Engineer: The target is a KTSC domain-containing protein from Chlamydiales bacterium 38-26: MENRKSITCGIGFADSEALSFKSDKDTVTVYLQAWNGVILKIEFIDYLCFFNLNTQYISDLCENSTGDLLQKVLDRHYQEIPFDHGYKLYQFIDISDDPVTEIVCKNLLITDVKDYP

The starting antibody Fv, with its heavy chain (HC) and light chain (LC) each numbered sequentially, is: VH: EVQLVESGGGLVKPGGSLRLSCAASGFTIKDKSMSWVRQTPEKRLEWVATIYGTKGYTYFPDSVQGRFTISRDNAKNSLYLQMNSLRAEDTAVYYCARQIVSLTEPKFESWGQGTTVTVSS VL: DIVMTQTPLSLSVTPGQPASISCKSSQSLVDYQGKNYVNWYLQKPGQSPQLLIYLNTNRASGVPDRFSGSGSGTDFTLKISRVEAEDVGVYYCLQVMEPPYTFGGGTKVEIK

Structure prediction before any mutation:
């Protein structure tokens, strides 16, 4: 919580509806419908961990440089964790301010798309 | 060629109502985000209303929320602003604009020439 | 609401000289990728506003390269490297990050 930082985006995440949470071996893809009807595609490429409670409504998307899940994933991934490993815990937050979907990844990419696939 | 032509402005007393129209040509309004922006006599620009995309979600600043509504008539390719409970501070030139709503090119792209609304006793 | 404070209120420029207009926002307009959600408009006498710059640094189609935007976060600048007679009018910054979308108060540019 203390290192939790909201991702700033030109279309805010408050009042968003999750359309899907999808994963394959390399990528987690989340589609949100934003408050203004725009569909946001959020991609996490080369993720290490994907935890999902499949929640319908999302109030925020955050990054966190600390956390139990992040630490557990790094301990499993590395024999000795590099100081500059670059991984973060990305958290989708519900209306109760709880993390309901968590991804361990270095970066995310947010794009707006015309249609939900 | 994109063109937007506003009409329906005029003189109205406080508490009155007025409906503005914006005829669009050169594109189909149905799936487009469209906005009204007004310019006060002091030359300040103020966003007034947007209708977003295919779903048609509508948003307004607090200053007009509950008094103004925005709508489209797809058959006439036209945008409307219904203004109720008008106040002196609503006096302005009202512009219709095509709004691009995206992460890469957010903008008010195409503007009409405006229609004047005067709210005066 | 995000307040956009624009300075100066007016600017009188000798033709061929540079001009600079400042716009400050009450909140950060930068996103996670470093894009700044500020646009610049010019309203020439008797005309509706026209887009000059979007996302701080991108010139709209047909806008001469003497117009440039810079800055980040809360402090933004529109520069005209060599002012010409056709540049006369009122310049507005606009934040496009979140509604209510809010304009600066305007800067009148005139030739002396």
């Amino acid at each position: 919580m203390e290192n939790r930082k909201s991702i700033t985006c030109g279309i805010g995440f408050a009042d968003s509806e999750a359309l899907s949470f999808k994963s394959d071996k390399d990528t987690v893809t989340v589609y949100l419908q934003a408050w203004n009807g725009v569909i946001l595609k959020i991609e996490f490429i080369d993720y290490l961990c994907f935890f999902n409670l499949n929640t319908q409504y999302i109030s925020d998307l955050c990054e966190n440089s600390t956390g139990d899940l992040l630490q557990k994933v790094l301990d499993r991934h590395y024999q000795e964790i590099p100081f500059d490993h670059g991984y973060k815990l990305y958290q989708f937050i519900d209306i109760s301010d709880d993390p309901v979907t968590e991804i361990v990844c270095k970066n995310l990419l947010i794009t707006d798309v015309k249609d939900y696939p | 060629e994109v063109q937007l032509v506003e009409s329906g402005g005029g003189l109205v007393k406080p508490g009155g109502s007025l409906r503005l129209s914006c005829a669009a040509s050169g594109f189909t309004i149905k799936d487009k985000s469209m906005s009204w922006v007004r310019q006060t006599p002091e030359k300040r620009l103020e966003w007034v209303a947007t209708i977003y995309g295919t779903k048609g979600y509508t948003y307004f600043p607090d200053s007009v929320q509950g008094r103004f509504t925005i709508s489209r008539d797809n058959a006439k390719n036209s945008l409307y602003l219904q203004m109720n409970s008008l106040r002196a501070e609503d006096t302005a030139v009202y512009y219709c604009a095509r709004q691009i709503v995206s992460l890469t090119e957010p903008k008010f792209e195409s503007w009409g020439q405006g229609t004047t609304v005067t709210v005066s006793s | 609401d995000i307040v956009m404070t624009q300075t100066p209120l007016s600017l009188s420029v000798t033709p061929g000289q540079p001009a600079s207009i400042s716009c400050k926002s009450s909140q950060s307009l930068v996103d996670y990728q470093g894009k700044n959600y500020v646009n610049w408009y010019l309203q020439k006498p008797g005309q509706s506003p026209q887009l000059l710059i979007y996302l701080n640094t991108n010139r709209a189609s047909g806008v001469p390269d003497r117009f440039s935007g810079s800055g980040s976060g809360t402090d933004f600048t529109l520069k005209i490297s060599r002012v010409e007679a056709e540049d006369v009018g009122v310049y507005y910054c606009l934040q496009v990050m979140e509604p209510p979308y809010t304009f600066g108060g305007g800067t009148k540019v005139e030739i002396k």

Analyst: Every structure and binding outcome here comes from computation, not measurement.

Engineer: What happens with LC V30I, Y32N and Y37P together?

Analyst: They are predicted to diminish binding sharply. In the starting design's CDR-L1, V30 grazes target T8 and Y37 rests against target G10. LC Y32 lies against target I7, L108 and I110 and hydrogen-bonds to the backbones of T8 and I110. The variant has no reliable placement, and I can't single out one mutation. The start remains the incumbent, the design to beat.

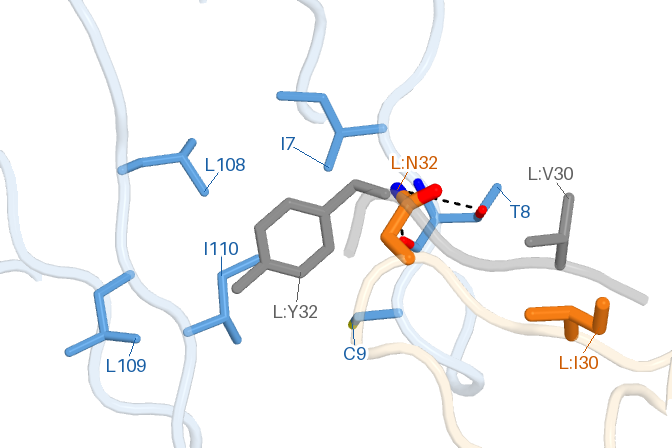
LC Y32N and V30I near target I7, T8, L108 and I110, with old side chains gray, new ones orange and target residues blue. These views use one predicted model apiece and draw its polar contacts as dashes; the text goes by what most predictions agree on, which may be fewer bonds.

Engineer: And HC Y57N, in CDR-H2?

Analyst: The predicted effect is positive. The tyrosine leans on target N36 and G37, whereas asparagine hydrogen-bonds to the backbone of target W35. HC K55 also gains contact with target Q33 and G37, and HC V101 with target V38, so the benefit may come partly from neighbors settling in. This becomes the incumbent.

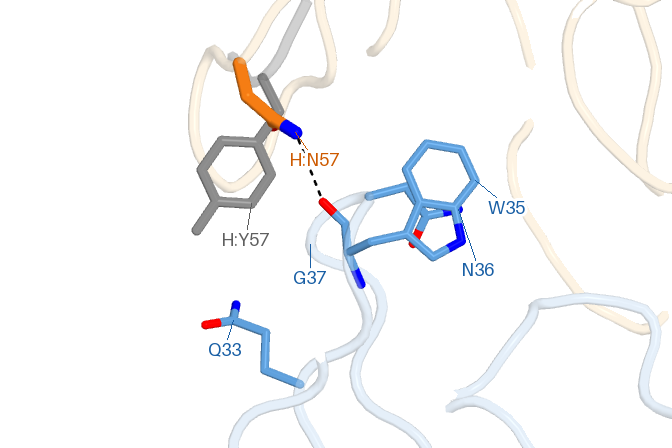
HC Y57N beside target Q33, W35, N36 and G37.

Engineer: How does LC P99E fare on that background?

Analyst: It is predicted to bind more weakly. Both proline and glutamate touch target W35 from CDR-L3, but LC D31 loses its contact with target C9. A charged side chain is plausibly a poorer partner for the tryptophan ring. Proline stays.

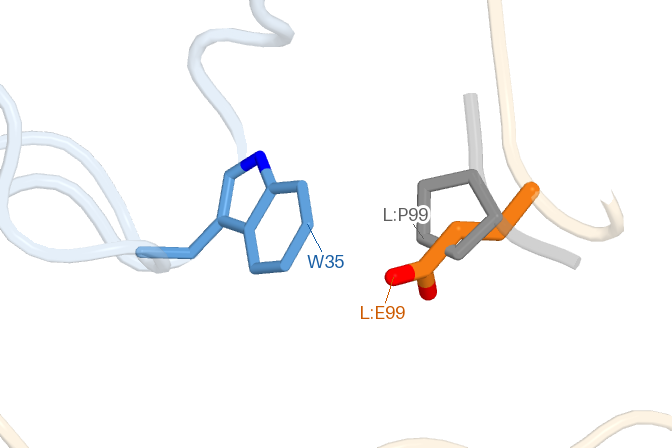
LC P99E next to target W35.

Engineer: The next step combines HC Y52F with LC D31R and Y101T.

Analyst: That is predicted to be strongly deleterious. In the incumbent, HC Y52 sits against target W35 and N36, LC D31 touches target C9, and LC Y101 brushes target W35. The step removes a hydroxyl, reverses a charge and drops a ring, but without a trustworthy bound structure I can't separate their effects. None is kept.

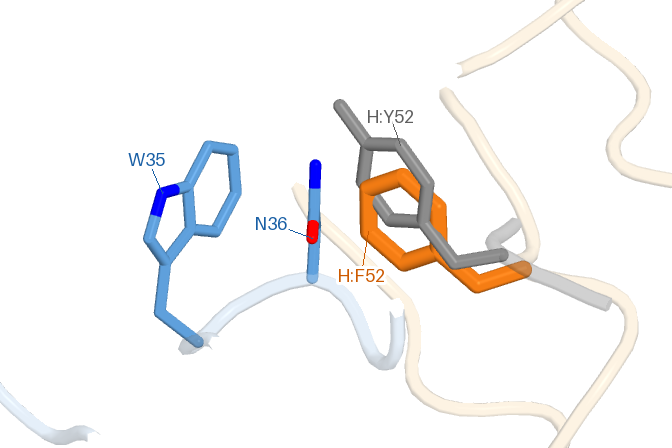
HC Y52F near target W35 and N36, with the variant laid onto the earlier design's pose.

Engineer: What about HC L103N, in CDR-H3?

Analyst: The predicted effect is strongly negative. Leucine nestles among target C9, G10, I11, L40, I110, T111 and D112. Asparagine keeps the main-chain hydrogen bond to D112 and adds one to the I110 backbone, but gives up the packing. Despite new CDR-L1 contacts with target T8 and C9, a polar amide seems a poor substitute in this largely hydrophobic pocket. Leucine stays.

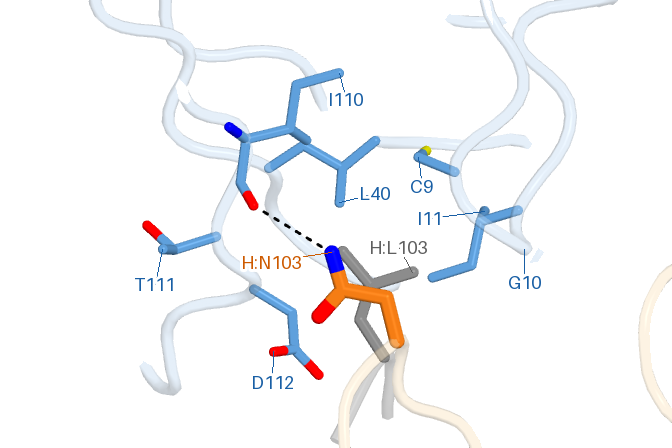
HC L103N among target C9, G10, I11, L40, I110, T111 and D112.

Engineer: Suppose LC D31E, Y32T and Y37W go in together.

Analyst: They are predicted to diminish binding. LC E31 reaches target T8 as well as C9, and LC W37 covers target C9 as well as G10. LC T32 adds hydrogen bonding with target T8 but lacks the tyrosine's contacts with L108 and I110. LC Q33 takes over the bond to the I110 backbone, LC M97 meets target G10, and HC L103 leaves it. The lost packing may outweigh the gains, though no mutation is isolated. The incumbent holds.

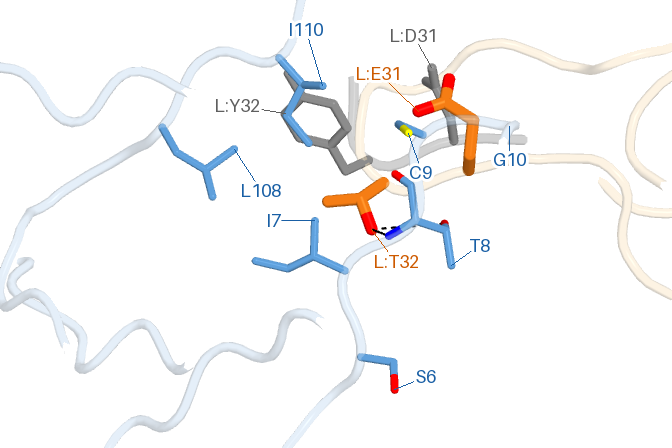
LC Y32T and D31E near target I7, T8, C9, L108 and I110.

Engineer: And LC Y37T alone?

Analyst: It is predicted to bind much more weakly. Tyrosine lies against target G10, and the threonine variant finds no dependable binding position. Glycine leaves its backbone exposed, which a broad ring can cover and a short side chain probably cannot. Tyrosine stays.

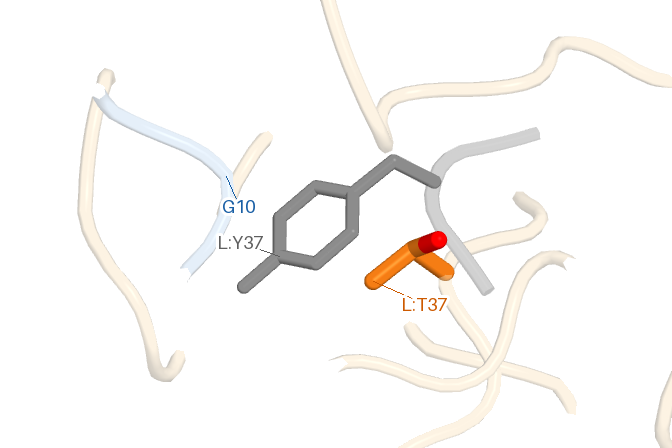
LC Y37T beside target G10.

Engineer: What do HC N57I and Y59R do with LC D31E?

Analyst: The predicted effect is large and negative. HC N57 and Y59 both hydrogen-bond to the backbone of target W35; isoleucine and arginine touch that residue but make no such bonds. LC E31 keeps the contact with target C9, while HC L103 loses target G10. The missing bonds may matter, but the mutations are confounded, and all are dropped.

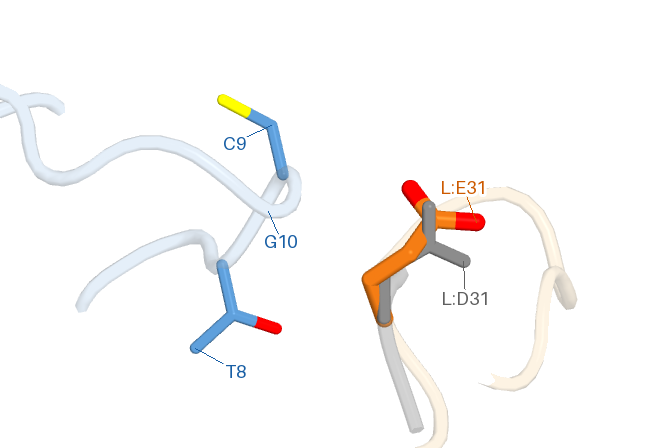
LC D31E near target T8, C9 and G10.

Engineer: How about HC K30S, in CDR-H1?

Analyst: It is predicted to be neutral. Neither side chain contacts the target consistently. HC K55 loses touch with target Q33 and G37 at no clear cost, suggesting that those contacts count for little. The incumbent is unchanged.

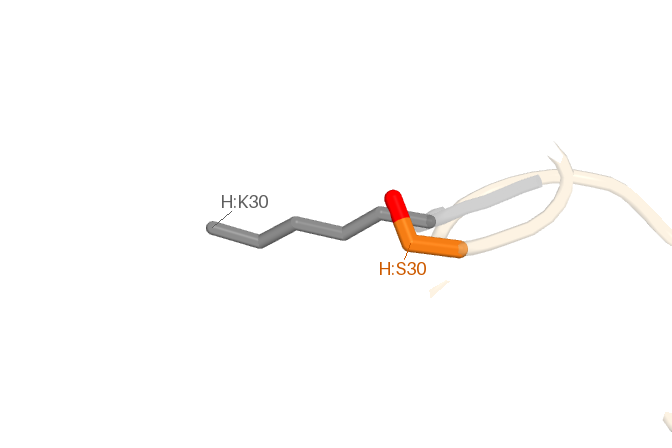
HC K30S, with no target residue close enough to be drawn.

Engineer: Now take HC L103N with LC Y32H and P99Y.

Analyst: The combination is predicted to diminish binding greatly. It alters the leucine in the pocket, the tyrosine against target I7, L108 and I110, and the proline beside target W35, and no credible complex emerges. HC L103N alone already carries a large predicted penalty, so this says little about the LC mutations. None carries forward.

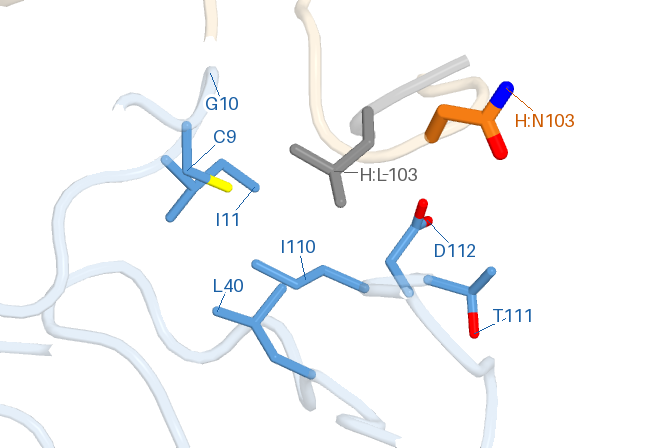
HC L103N near target C9, I11, L40 and I110, with the variant laid onto the earlier design's pose.

Engineer: What if the only mutation is LC Y32L?

Analyst: That is predicted to be strongly deleterious. Leucine keeps the contacts with target I7 and L108 and the main-chain bond with T8. It loses both the packing against target I110 and the hydrogen bond to its backbone, which LC Q33 picks up. Hydrophobicity alone seems insufficient here, so tyrosine stays.

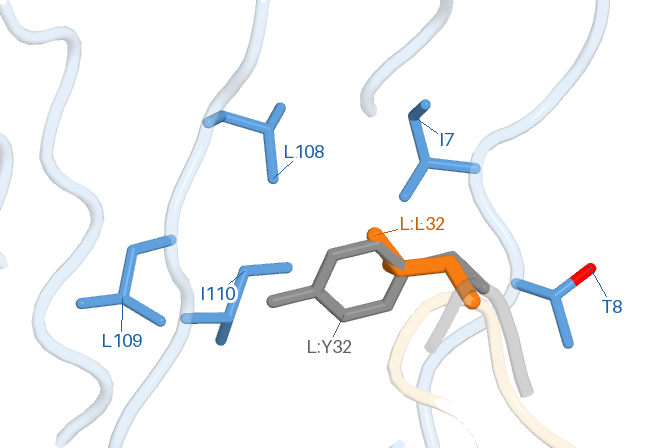
LC Y32L near target I7, T8, L108 and I110.

Engineer: And HC Y52N?

Analyst: The variant is predicted to bind far more weakly. Tyrosine presses against target W35 and N36, and with asparagine the binding arrangement becomes uncertain. I infer that this loop needs a broad surface to rest on, which a small amide cannot offer. The incumbent stands.

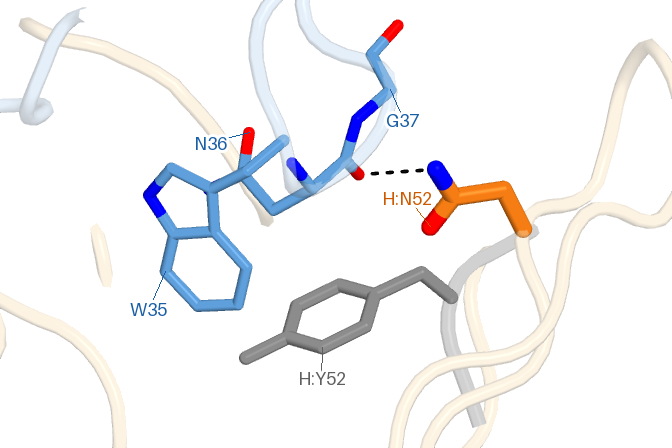
HC Y52N beside target W35, N36 and G37.

Engineer: Where does HC L103M come out?

Analyst: Its predicted effect is negative, though milder than asparagine's. Methionine preserves the main-chain bond to target D112 and the pocket contacts except G10. CDR-L1 again gains contacts with target T8 and C9 without compensating. Hydrophobic character appears to help, with branched leucine fitting better than flexible methionine. Leucine is retained.

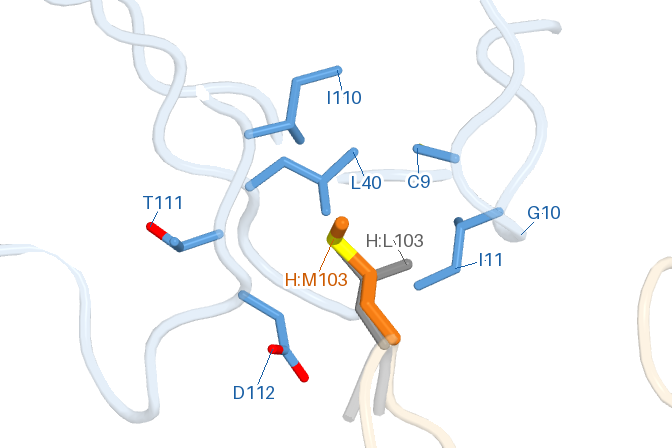
HC L103M among target C9, G10, I11, L40, I110, T111 and D112.

Engineer: What does LC D31P do?

Analyst: It is predicted to diminish binding severely. Aspartate touches target C9, while the proline variant has no convincing bound structure. Proline restricts the backbone and could distort CDR-L1 just where LC Y32 bonds to target T8. Aspartate stays.

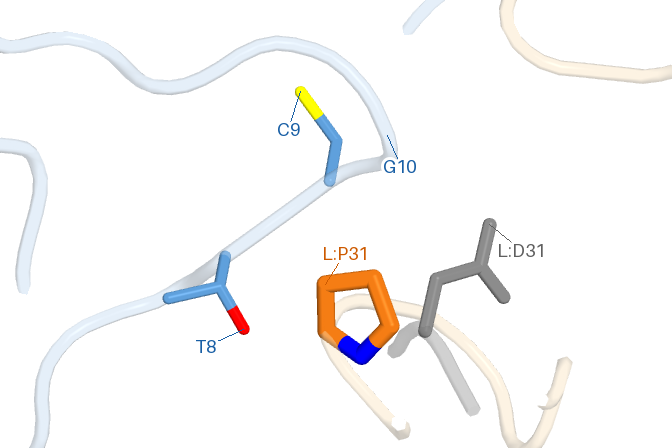
LC D31P near target T8, C9 and G10.

Engineer: And LC Y32R?

Analyst: The predicted effect is strongly negative. Arginine abandons the tyrosine's contacts with target I7, T8, L108 and I110. It instead forms a salt bridge with target E63 and a hydrogen bond with N107, close to the like charge of K88. LC Y37 gains a bond to the target C9 backbone, and HC L103 loses target G10. The new polar contacts apparently cannot replace the ring's fit, so the incumbent remains.

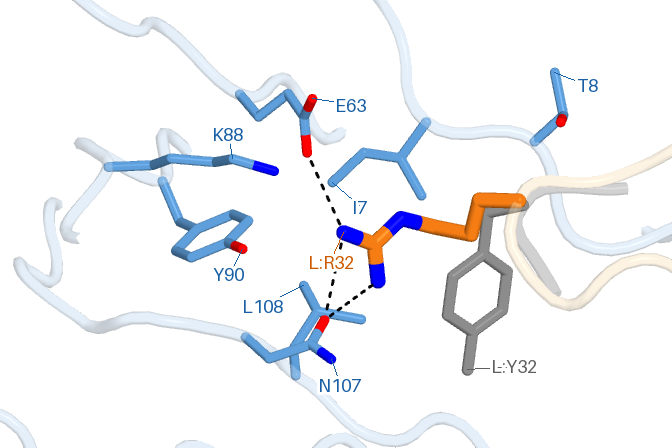
LC Y32R with target I7, T8, E63, K88, N107 and L108.

Engineer: What about HC N57F and Q99E with LC P99A?

Analyst: Together they are predicted to boost binding. HC F57 trades the hydrogen bond to target W35 for packing against Q33, N36 and G37. HC position 99 makes no lasting target contact either way, and LC A99 still touches target W35. LC V30 and Y32 gain hydrogen bonds with target T8, and LC M97 rests against it, while HC K55 and V101 lose their contacts. No mutation can claim the credit alone, and all enter the new incumbent.

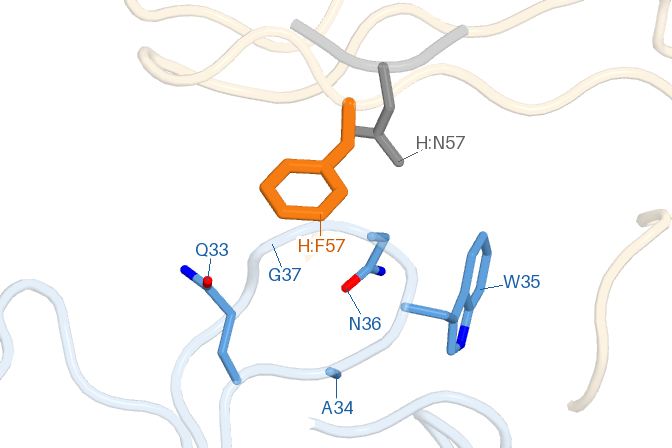
HC N57F beside target Q33, W35, N36 and G37.

Engineer: How does HC G53N do on top of that?

Analyst: It is predicted to be beneficial. Neither glycine nor asparagine steadily touches the target. However, neighboring HC T54 now rests against target G37 and hydrogen-bonds to its backbone, and HC L103 gains contact with target L40. The effect looks indirect, perhaps through the shape of CDR-H2. The mutation is kept.

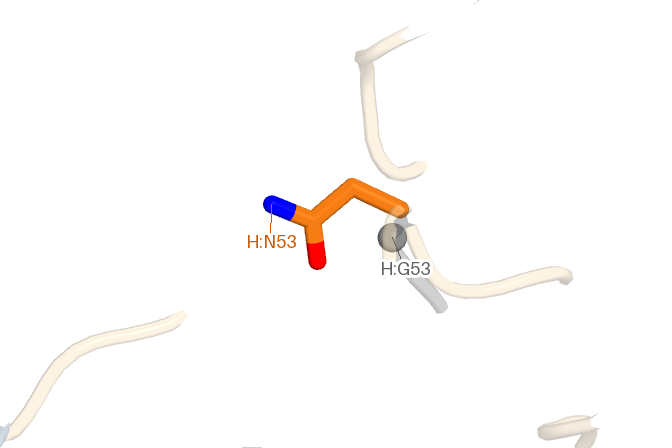
HC G53N, with no target residue near enough to be drawn.

Engineer: Which design is best overall?

Analyst: This incumbent, which differs from the start by HC G53N, Y57F and Q99E and LC P99A. It has a confidently modelled interface and is predicted to bind much more tightly than the start. Its sequence is: VH: EVQLVESGGGLVKPGGSLRLSCAASGFTIKDKSMSWVRQTPEKRLEWVATIYNTKGFTYFPDSVQGRFTISRDNAKNSLYLQMNSLRAEDTAVYYCAREIVSLTEPKFESWGQGTTVTVSS VL: DIVMTQTPLSLSVTPGQPASISCKSSQSLVDYQGKNYVNWYLQKPGQSPQLLIYLNTNRASGVPDRFSGSGSGTDFTLKISRVEAEDVGVYYCLQVMEAPYTFGGGTKVEIK

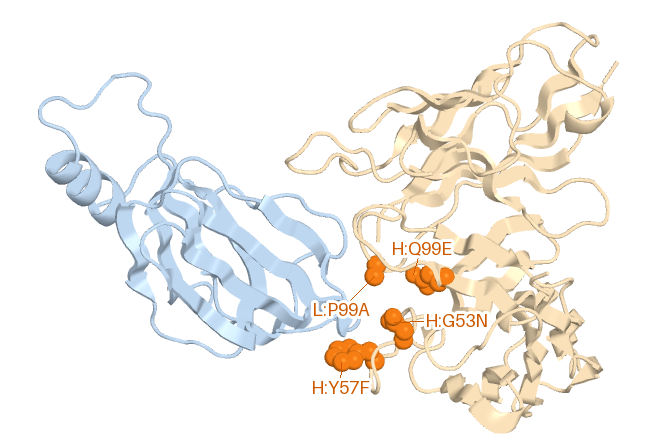
The whole final complex, with the target pale blue, the binder pale orange and side chains that differ from the start as orange spheres.

Engineer: So what does this target want from a binder?

Analyst: The predictions favor leucine at HC 103, filling the pocket around target C9, I11, L40 and I110. They favor tyrosine at LC 32, where it spans target I7, L108 and I110 while bonding to the backbone, and at LC 37, covering target G10.

Around target W35, N36 and G37, the favored design has tyrosines at HC 52 and 59, with HC T54 bonding to the G37 backbone when asparagine occupies HC 53. HC 57 is more permissive: asparagine outperforms tyrosine, and phenylalanine features in the best design. LC 99 seems to suit a compact, uncharged residue. The evidence for HC Y59, HC F57 and LC A99 comes only from combined steps.

The predictions argue against a polar side chain in the HC 103 pocket, small replacements at HC 52 or LC 37, leucine or arginine at LC 32, proline at LC 31 and glutamate at LC 99. In the main hydrophobic patches, they favor keeping a close fit over trading it for a new hydrogen bond or salt bridge.